The target is a stress-response A/B barrel domain-containing protein from Actinomycetes. Its binding site combines helical surface, neighbouring loops and part of a strand, mixing hydrophobic patches with charged side chains. The binder is an antibody Fv. Every structure and outcome here is predicted, and none comes from measurement.

Target sequence: MSVLHNVLIRWAPETPAAHRDRARGIARGLAQRIVGIEWLVEGPSVSPEGLEDGFDYALSMSFTDEAARDNYLPHPAHQELVALFADGAIEKVVVYDLVA

Starting design: VH: EVQLVQSGAEVKKPGSSVKVSCKASGGTSGYYVISWVRQAPGQGLEWMGGIENIGGATNYAQKFQGRVTITADESTSTAYMELSSLRSEDTAVYYCARGDVFNSEKISWGQGTLVTVSS VL: NFMLTQPHSVSESPGKTVTISCTRSSGGDDFFGVYWYQQRPGSAPTTVIYRGSKRPSGVPDRFSGSIDSSSNSASLTISGLKTEDEADYYCQSYDPDSITLVFGGGTKLTVL

A model of the two together, with the target as the first chain:
């Protein structure tokens, strides 16, 4: 059963645009570097409802199963991304995984 | 609220090794880094390295590369810092600190462990 | 790799205001995420400022912080100084390229 992994990010206002762009570049490359990702999308909200609560970036991906999702978390490619979210770059994060 | 409790003070001879423990309690799970920071008598804080709880990735300050090893045991919620080839200038208080990757407000410090290196 | 430079010591009278500087040795217009720690003698450090300007719960509002990224400078300002503010203060930043933490040399604050 596929696992959908959804991550909502609120960037800290002081995080530079170049830093955010670097993180997005790593995020877009994850599916090519990590076995078990079926698809990946990332980007800002395009919702007309205005209910983002200040979250201004999302990263969503589908894993073939729970084991693939579990292997993703410690994967070196994922760790590169986490390094760019660390140390106050992010004001808040929400992670929500579900079975699809 | 996370509490970090470190192992007791140690007296070591030059050339030996020391391993300091840092046990976490009262915390929730999450994505965090355990850092080790030392402070020689009358000196400032000096970062030695750290370990991520997810995947166990380690990073070390270049000054300590090759002499320091940081490990963690998830089953006991305990991180360890081992420093080898001790010299008198390694006499310091060694702190562990835990920082949540995604919640920058939450930083917890251990009480510190005095390591004395003397002949 | 960069260094953070702080004045070695500052002093000021109770009720007055002091500013402690923290200057990054190199880097572009990307200085952010600075932490400030207070350390009293014999104690572990405690956070007084995170993300350059934010106060953790329980830290008095007379502590404030700022970053001027174009000058590679961060500042800790303590207004209404009290004798209990006498401590060492450290700034700290993060280098995402090497995944390392960098501490300033520390500033001893004396309240006379």
């Amino acid at each position: 059963m596929s696992v959908l992994h959804n991550v909502l990010i609120r960037w800290a206002p002081e995080t530079p645009a170049a830093h955010r762009d670097r993180a997005r570049g790593i995020a877009r490359g994850l599916a090519q570097r990590i076995v078990g990702i079926e698809w990946l999308v990332e980007g800002p909200s395009v919702s007309p409802e205005g209910l983002e609560d200040g979250f201004d970036y999302a990263l969503s991906m589908s894993f073939t199963d729970e084991a693939a999702r579990d292997n993703y978390l410690p994967h070196p490619a994922h760790q590169e991304l986490v390094a760019l979210f660390a140390d106050g770059a992010i004001e808040k994060v929400v992670v929500y995984d579900l079975v699809a | 609220e996370v509490q970090l409790v470190q192992s007791g003070a140690e007296v070591k001879k030059p050339g030996s090794s020391v391993k300091v423990s840092c046990k976490a309690s009262g915390g929730t799970s999450g994505y965090y880094v355990i850092s080790w920071v030392r402070q020689a008598p009358g000196q400032g804080l000096e970062w030695m390295g750290g370990i991520e709880n997810i995947g166990g990735a380690t990073n070390y300050a270049q000054k300590f590369q090759g002499r320091v090893t940081i490990t963690a045991d998830e089953s006991t919620s305990t991180a360890y810092m081992e420093l080898s080839s001790l010299r008198s200038e390694d006499t310091a208080v060694y702190y562990c600190a835990r920082g949540d990757v995604f919640n920058s407000e939450k930083i917890s410090w251990g009480q510190g462990t005095l390591v004395t290196v003397s002949s | 790799n960069f260094m953070l430079t702080q004045p070695h010591s500052v002093s000021e009278s109770p009720g007055k205001t002091v500013t402690i500087s923290c200057t990054r040795s190199s880097g572009g217009d990307d200085f952010f995420g600075v932490y400030w720690y207070q350390q009293r003698p014999g104690s572990a450090p405690t956070t007084v400022i995170y993300r350059g300007s934010k106060r953790p719960s329980g830290v008095p509002d007379r502590f404030s912080g700022s970053i001027d990224s174009s000058s590679n400078s961060a500042s800790l300002t303590i207004s209404g100084l009290k004798t209990e503010d006498e401590a060492d203060y450290y700034c700290q930043s993060y280098d995402p390229d090497s995944i390392t933490l960098v501490f300033g040399g520390g500033t001893k604050l004396t309240v006379l």

Binder residues carry H: for the heavy chain or L: for the light chain, while target residues have no prefix. Numbering is sequential along each chain rather than following an antibody scheme.

In round 1, H:Tyr31 changes to Leu and H:Val101 to Met. Swapped into the starting design, the pair greatly impairs predicted binding. The original residues, in CDR-H1 and CDR-H3, rest against Val82 and Ala86 respectively, whereas the variant cannot be placed reliably on the target. Both replacements are hydrophobic, which suggests that shape matters at one or both positions.

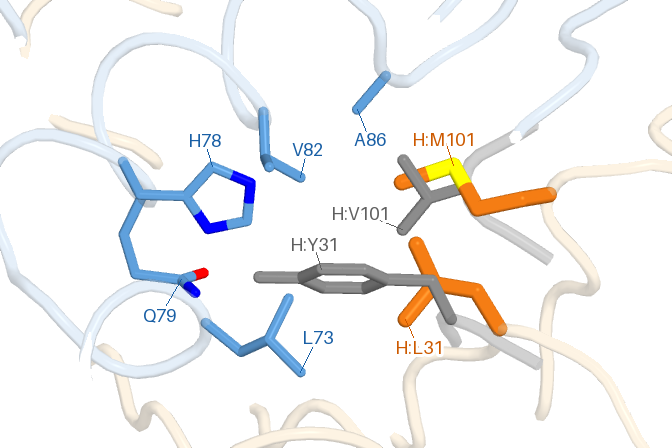
H:Tyr31 to Leu and H:Val101 to Met near Val82 and Ala86, with old side chains gray, new ones orange and target residues blue. In every panel, a dashed line is a polar contact in that particular model; a bond that most other predictions lack is treated as absent in the text.

Round 2 takes H:Glu52 to Gln and L:Asp97 to Gln. The variant's modelled grip is hardly tighter or looser than before. In CDR-H2, H:Gln52 turns a marginal contact with Gln79 into a hydrogen bond, but neutralizing L:Asp97 in CDR-L3 removes a salt bridge to Arg22. Two hydrogen bonds elsewhere also disappear, so gain and loss may cancel. The starting design stays.

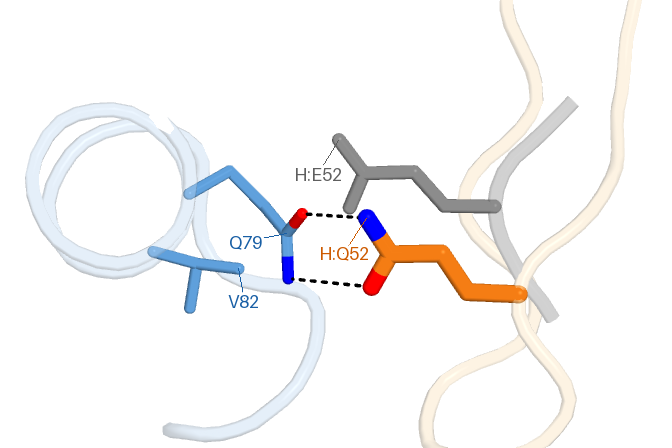
H:Glu52 to Gln, beside target Gln79 and Val82.

Round 3 changes H:Glu52 to Leu and L:Asp29 to Glu. Per the model, the pair probably boosts affinity, and it becomes the running best. Leucine lies against Gln79 and Val82, where glutamate only grazes Gln79, so a nonpolar side chain plausibly suits this helical face. In CDR-L1, L:Glu29 gives up a faint touch on Pro16 and finds no stable partner. Nearby, H:Tyr31 gains contact with His78, H:Val101 with Val82 and L:Asp30 with Pro16. Either substitution may contribute.

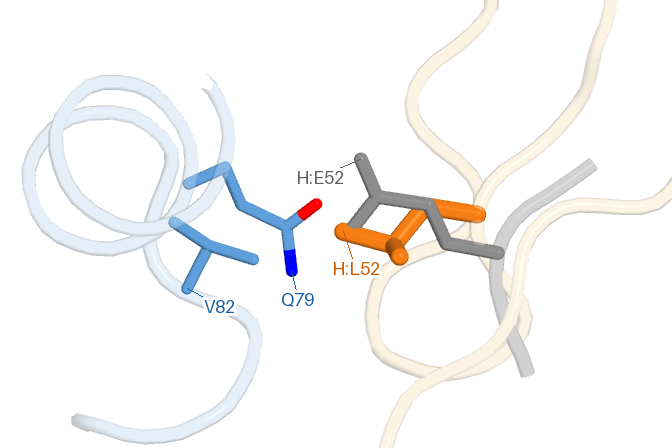
H:Glu52 to Leu, beside target Gln79 and Val82.

Round 4 takes H:Ile54 to Arg and L:Asp30 to Met. The predicted outcome is a much less stable complex. H:Ile54, in CDR-H2, sits against Leu73 and Pro74 while its backbone hydrogen-bonds to Gln79; arginine merely brushes Gln79. Methionine loosens the contact with Pro16, and L:Arg51 loses its salt bridge to Glu91. A long, charged side chain may be a poor match for the nonpolar Leu73 patch.

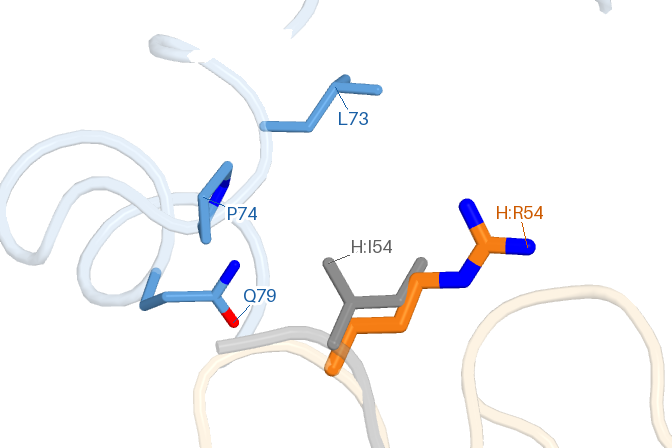
H:Ile54 to Arg, with target Leu73, Pro74 and Gln79.

In round 5, H:Tyr31 to Ser together with H:Ile54 to Thr is predicted to be a major setback. In the running best, the tyrosine hydrogen-bonds to His78 and covers both it and Val82, while the isoleucine covers Leu73 and Pro74. The variant has no dependable bound arrangement, perhaps because two small polar residues bury too little of this surface.

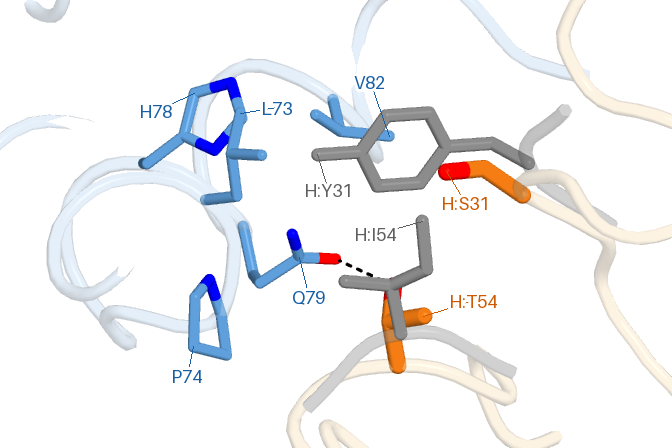
H:Tyr31 to Ser and H:Ile54 to Thr, with target Leu73, Pro74, His78 and Val82.

Round 6 introduces L:Gly33 to Ser and L:Ile99 to Arg; computed affinity roughly matches the running best, and neither is kept. Serine in CDR-L1 meets Asp87 and hydrogen-bonds to its backbone, where glycine hardly reaches. Arginine in CDR-L3 leans on Ala83 just as isoleucine does. A new hydrogen bond need not pay, since its partners must first give up bonds to water.

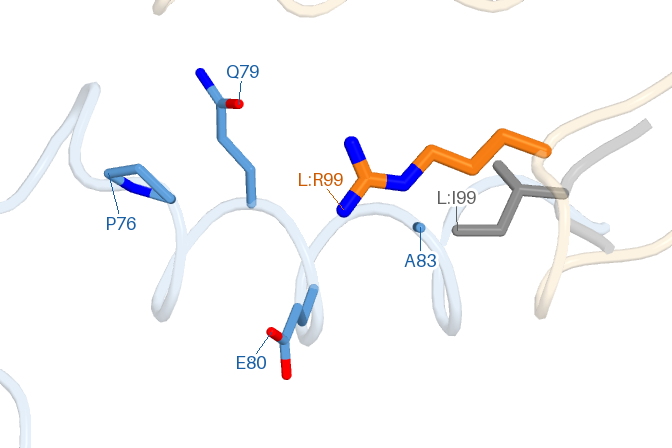
L:Ile99 to Arg, near target Gln79, Glu80 and Ala83.

Round 7 pairs H:Ala57 to Pro with L:Gly33 to Ser. Swapped into the running best, they impair predicted binding. Serine again bonds to the Asp87 backbone, and proline sits closer against Gln79 than alanine does, but H:Ile54 loses contact with Leu73. Because the serine is tolerated in round 6, the likelier cause is the rigid proline reshaping CDR-H2.

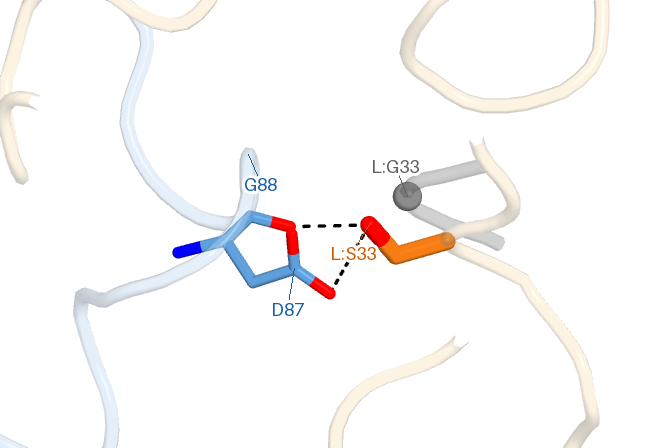
L:Gly33 to Ser, beside target Asp87 and Gly88.

Round 8 changes H:Ile54 to Gln and L:Glu29 to Val. The variant's expected grip is far looser than before, and its position on the target is uncertain. L:Glu29 has no lasting contact to lose, so suspicion falls on the polar amide replacing isoleucine against Leu73 and Pro74, although valine could also disturb its own loop.

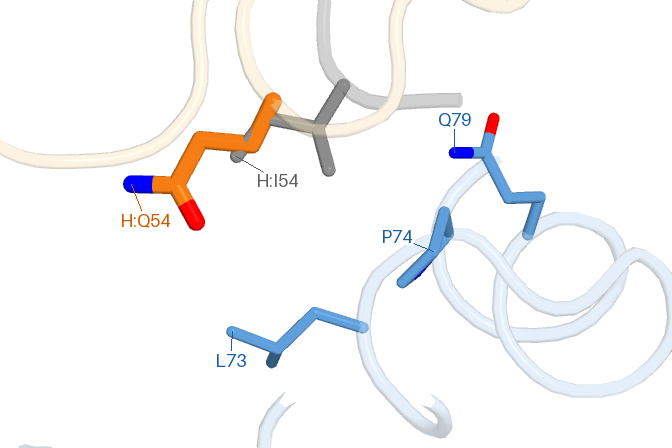
H:Ile54 to Gln, with target Leu73, Pro74 and Gln79.

Round 9 takes L:Arg51 to Tyr and L:Pro96 to Glu. Per the model, this probably lowers affinity sharply. L:Arg51, in CDR-L2, forms salt bridges with Glu14 and Glu91 and touches Ala12 and Gly88, while L:Pro96 in CDR-L3 meets His19. No convincing complex emerges for the variant. Tyrosine cannot supply the positive charge that suits the two glutamates, and losing the proline may add to the cost.

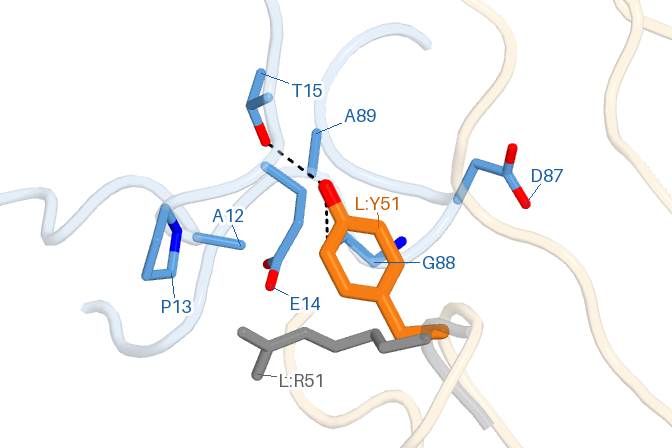
L:Arg51 to Tyr, near target Ala12, Glu14 and Gly88.

Round 10 changes L:Glu29 to Ile and L:Tyr94 to Asn. The computed outcome is a strongly destabilized complex with no trustworthy geometry. L:Tyr94, in CDR-L3, normally lies across Ala86 and Asp87 and hydrogen-bonds to the Ala83 backbone. Asparagine is probably too short to do the same, while the replaced glutamate has no consistent contact.

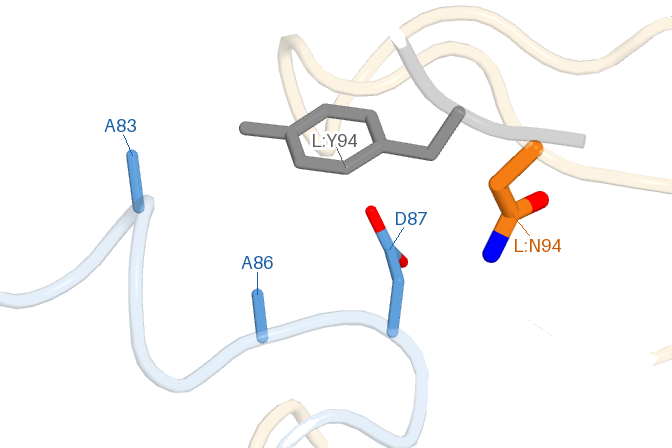
L:Tyr94 to Asn, with target Ala83, Ala86 and Asp87.

In round 11, H:Ile54 to Tyr with L:Ile99 to Trp is likely a wash for predicted binding, and the running best stays. Tyrosine keeps the backbone hydrogen bond to Gln79 but loses the packing against Leu73 and Pro74, and tryptophan takes over the contact with Ala83. The isoleucine's packing thus seems dispensable in this pairing, perhaps because the backbone bond survives.

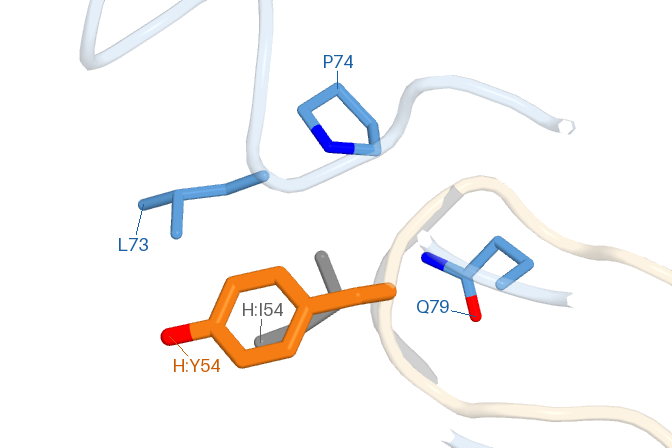
H:Ile54 to Tyr, with target Leu73, Pro74 and Gln79.

Round 12 introduces L:Tyr94 to Gln and L:Asp97 to Leu; predicted affinity decreases relative to the running best. Glutamine still touches Asp87 but lacks the tyrosine's contact with Ala86 and bond to Ala83. Leucine forfeits the Arg22 salt bridge without gaining a partner. Either loss could explain the decline.

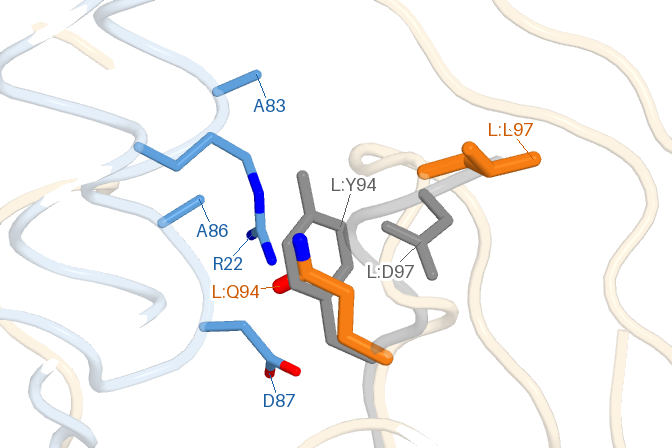
L:Tyr94 to Gln and L:Asp97 to Leu, with target Arg22, Ala83, Ala86 and Asp87.

Round 13 takes H:Phe102 to Tyr and L:Phe32 to Ile. Placed in the running best, the pair severely impairs modelled binding. H:Phe102, in CDR-H3, nestles against Phe85, Ile90 and Val93, and L:Phe32, in CDR-L1, against Pro16, His19 and Ala89. With no credible placement for the variant, this round alone cannot separate the effect of an added hydroxyl from that of a lost ring.

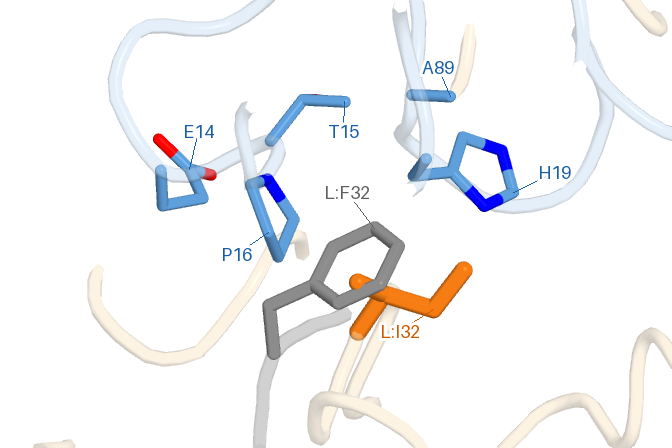
L:Phe32 to Ile, near target Pro16, His19 and Ala89.

Round 14 repeats H:Phe102 to Tyr, now with L:Tyr35 to Asn. The variant's predicted grip is tighter than before, and both substitutions are carried forward. H:Tyr102 keeps the contacts with Phe85, Ile90 and Val93, while L:Asn35 in CDR-L1 drops the old contact with Asp87. These contacts do not explain the gain. Tolerance of H:Tyr102 does, however, point to the loss of L:Phe32 as the trouble in round 13.

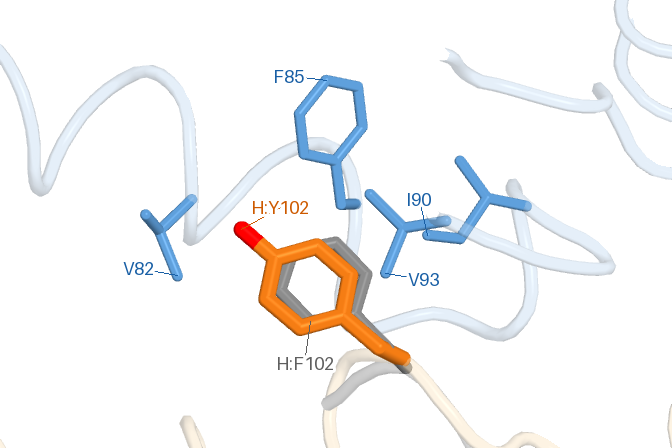
H:Phe102 to Tyr, with target Phe85, Ile90 and Val93.

Round 15 returns H:Tyr102 to Phe and changes L:Pro96 to Thr. Per the model, the pair probably lowers affinity. Both rings touch the same hydrophobic residues, and threonine meets His19 and hydrogen-bonds to Arg22, where proline now only skims Arg22 and Leu84. The added contacts cannot account for a decline; the tyrosine hydroxyl or proline's restraint of the loop may matter more.

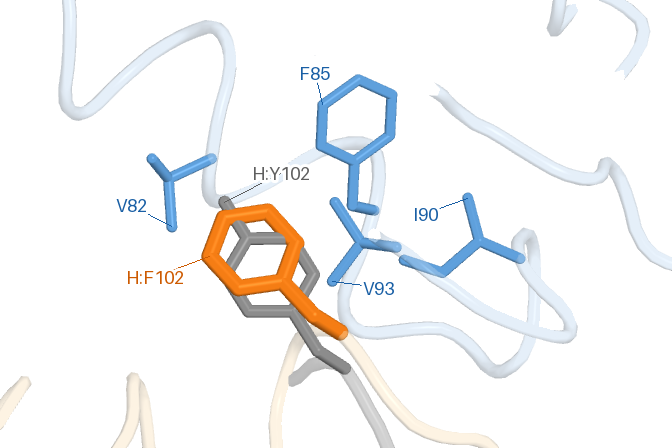
H:Tyr102 to Phe, with target Phe85, Ile90 and Val93.

Round 16 changes H:Tyr31 to Met and L:Ile99 to Arg. The predicted outcome is a more stable complex, which becomes the running best. Methionine retains the contact with Val82 but gives up the tyrosine's packing against His78 and its hydrogen bonds to His78 and the Leu73 backbone. Arginine rests on Ala83, which isoleucine by now scarcely reaches. Elsewhere, H:Leu52 leaves Val82, H:Val101 leaves Phe85 and L:Tyr94 loses its bond to Ala83. The contacts offer little explanation, and neither substitution can take sole credit.

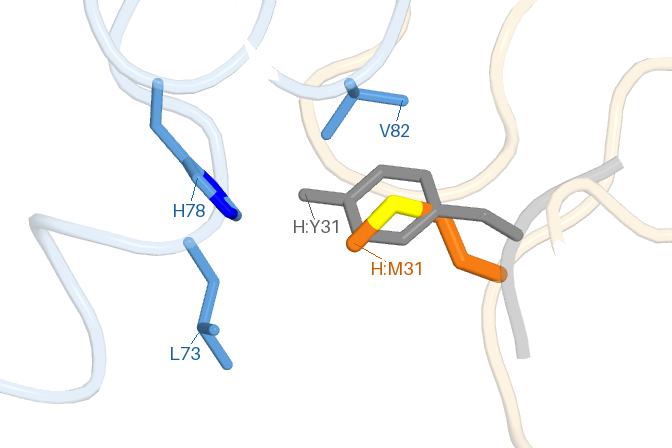
H:Tyr31 to Met, with target Leu73, His78 and Val82.

In round 17, H:Tyr102 to Ile with L:Arg51 to Asn is expected to be a severe setback. No reliable binding mode remains. Isoleucine removes the ring from Phe85, Ile90 and Val93, and the short, neutral asparagine cannot form salt bridges with Glu14 and Glu91. The result agrees with round 9 on the likely value of the arginine, although the ring may count too.

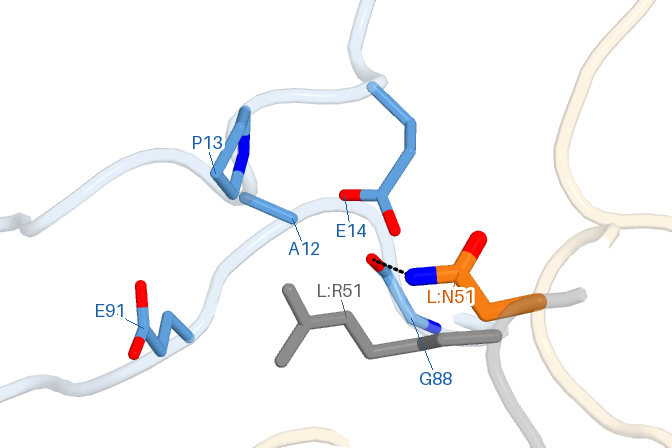
L:Arg51 to Asn, near target Glu14, Gly88 and Glu91.

Round 18 introduces L:Phe32 to Gln and L:Arg99 to Met; computed affinity falls far below the running best. The phenylalanine spans Thr15, Pro16, His19 and Ala89, and the arginine touches Ala83, but the variant finds no well-defined place on the target. Since L:99 accepts quite different side chains, loss of the aromatic ring is the more plausible cause.

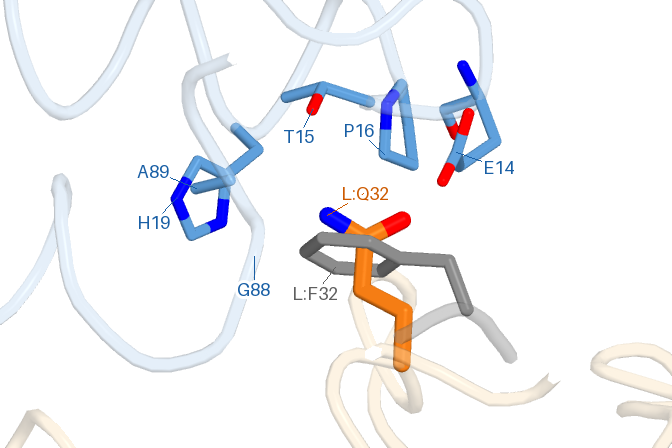
L:Phe32 to Gln, near target Thr15, Pro16, His19 and Ala89.

The best design overall comes from round 16 and is predicted to bind far better than the start, with a confidently modelled interface. It carries H:Tyr31 to Met, H:Glu52 to Leu, H:Phe102 to Tyr, L:Asp29 to Glu, L:Tyr35 to Asn and L:Ile99 to Arg.

Final design: VH: EVQLVQSGAEVKKPGSSVKVSCKASGGTSGMYVISWVRQAPGQGLEWMGGILNIGGATNYAQKFQGRVTITADESTSTAYMELSSLRSEDTAVYYCARGDVYNSEKISWGQGTLVTVSS VL: NFMLTQPHSVSESPGKTVTISCTRSSGGEDFFGVNWYQQRPGSAPTTVIYRGSKRPSGVPDRFSGSIDSSSNSASLTISGLKTEDEADYYCQSYDPDSRTLVFGGGTKLTVL

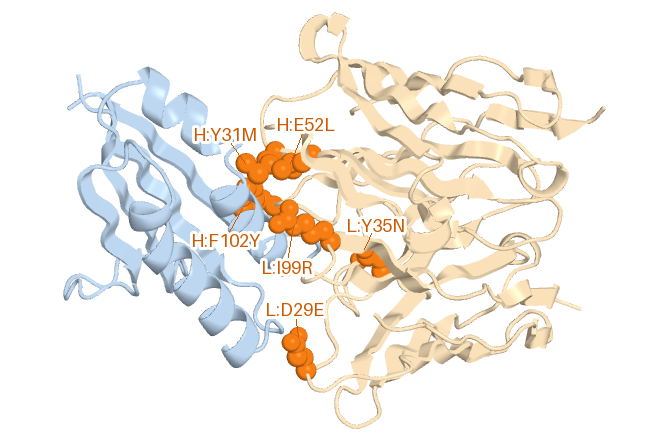
The whole final complex, with the target pale blue, the binder pale orange and side chains that differ from the start as orange spheres.

The predictions favor a heavy chain that presents a largely nonpolar face to this target. It has an aromatic ring at H:102, tyrosine in the best design, against Phe85, Ile90 and Val93. H:Met31 and H:Val101 cover Val82, H:Leu52 meets Gln79, and H:Ile54 lies on Leu73 and Pro74 with its backbone bonded to Gln79. On the light chain, they favor rings at L:32, against Pro16, His19 and Ala89, and at L:94, over Ala86 and Asp87. They also favor complementary charges, with L:Arg51 facing Glu14 and Glu91, and with L:Asp97, joined in the final design by L:Glu29, facing Arg22. L:99 is more permissive.

Because the substitutions come in pairs, each preference is an inference. Within that limit, the predictions argue against removing those rings, neutralizing L:Arg51, placing arginine, threonine or glutamine at H:54, or putting proline at H:57. They favor preserving aromatic packing and charge pairing over simply adding hydrogen bonds.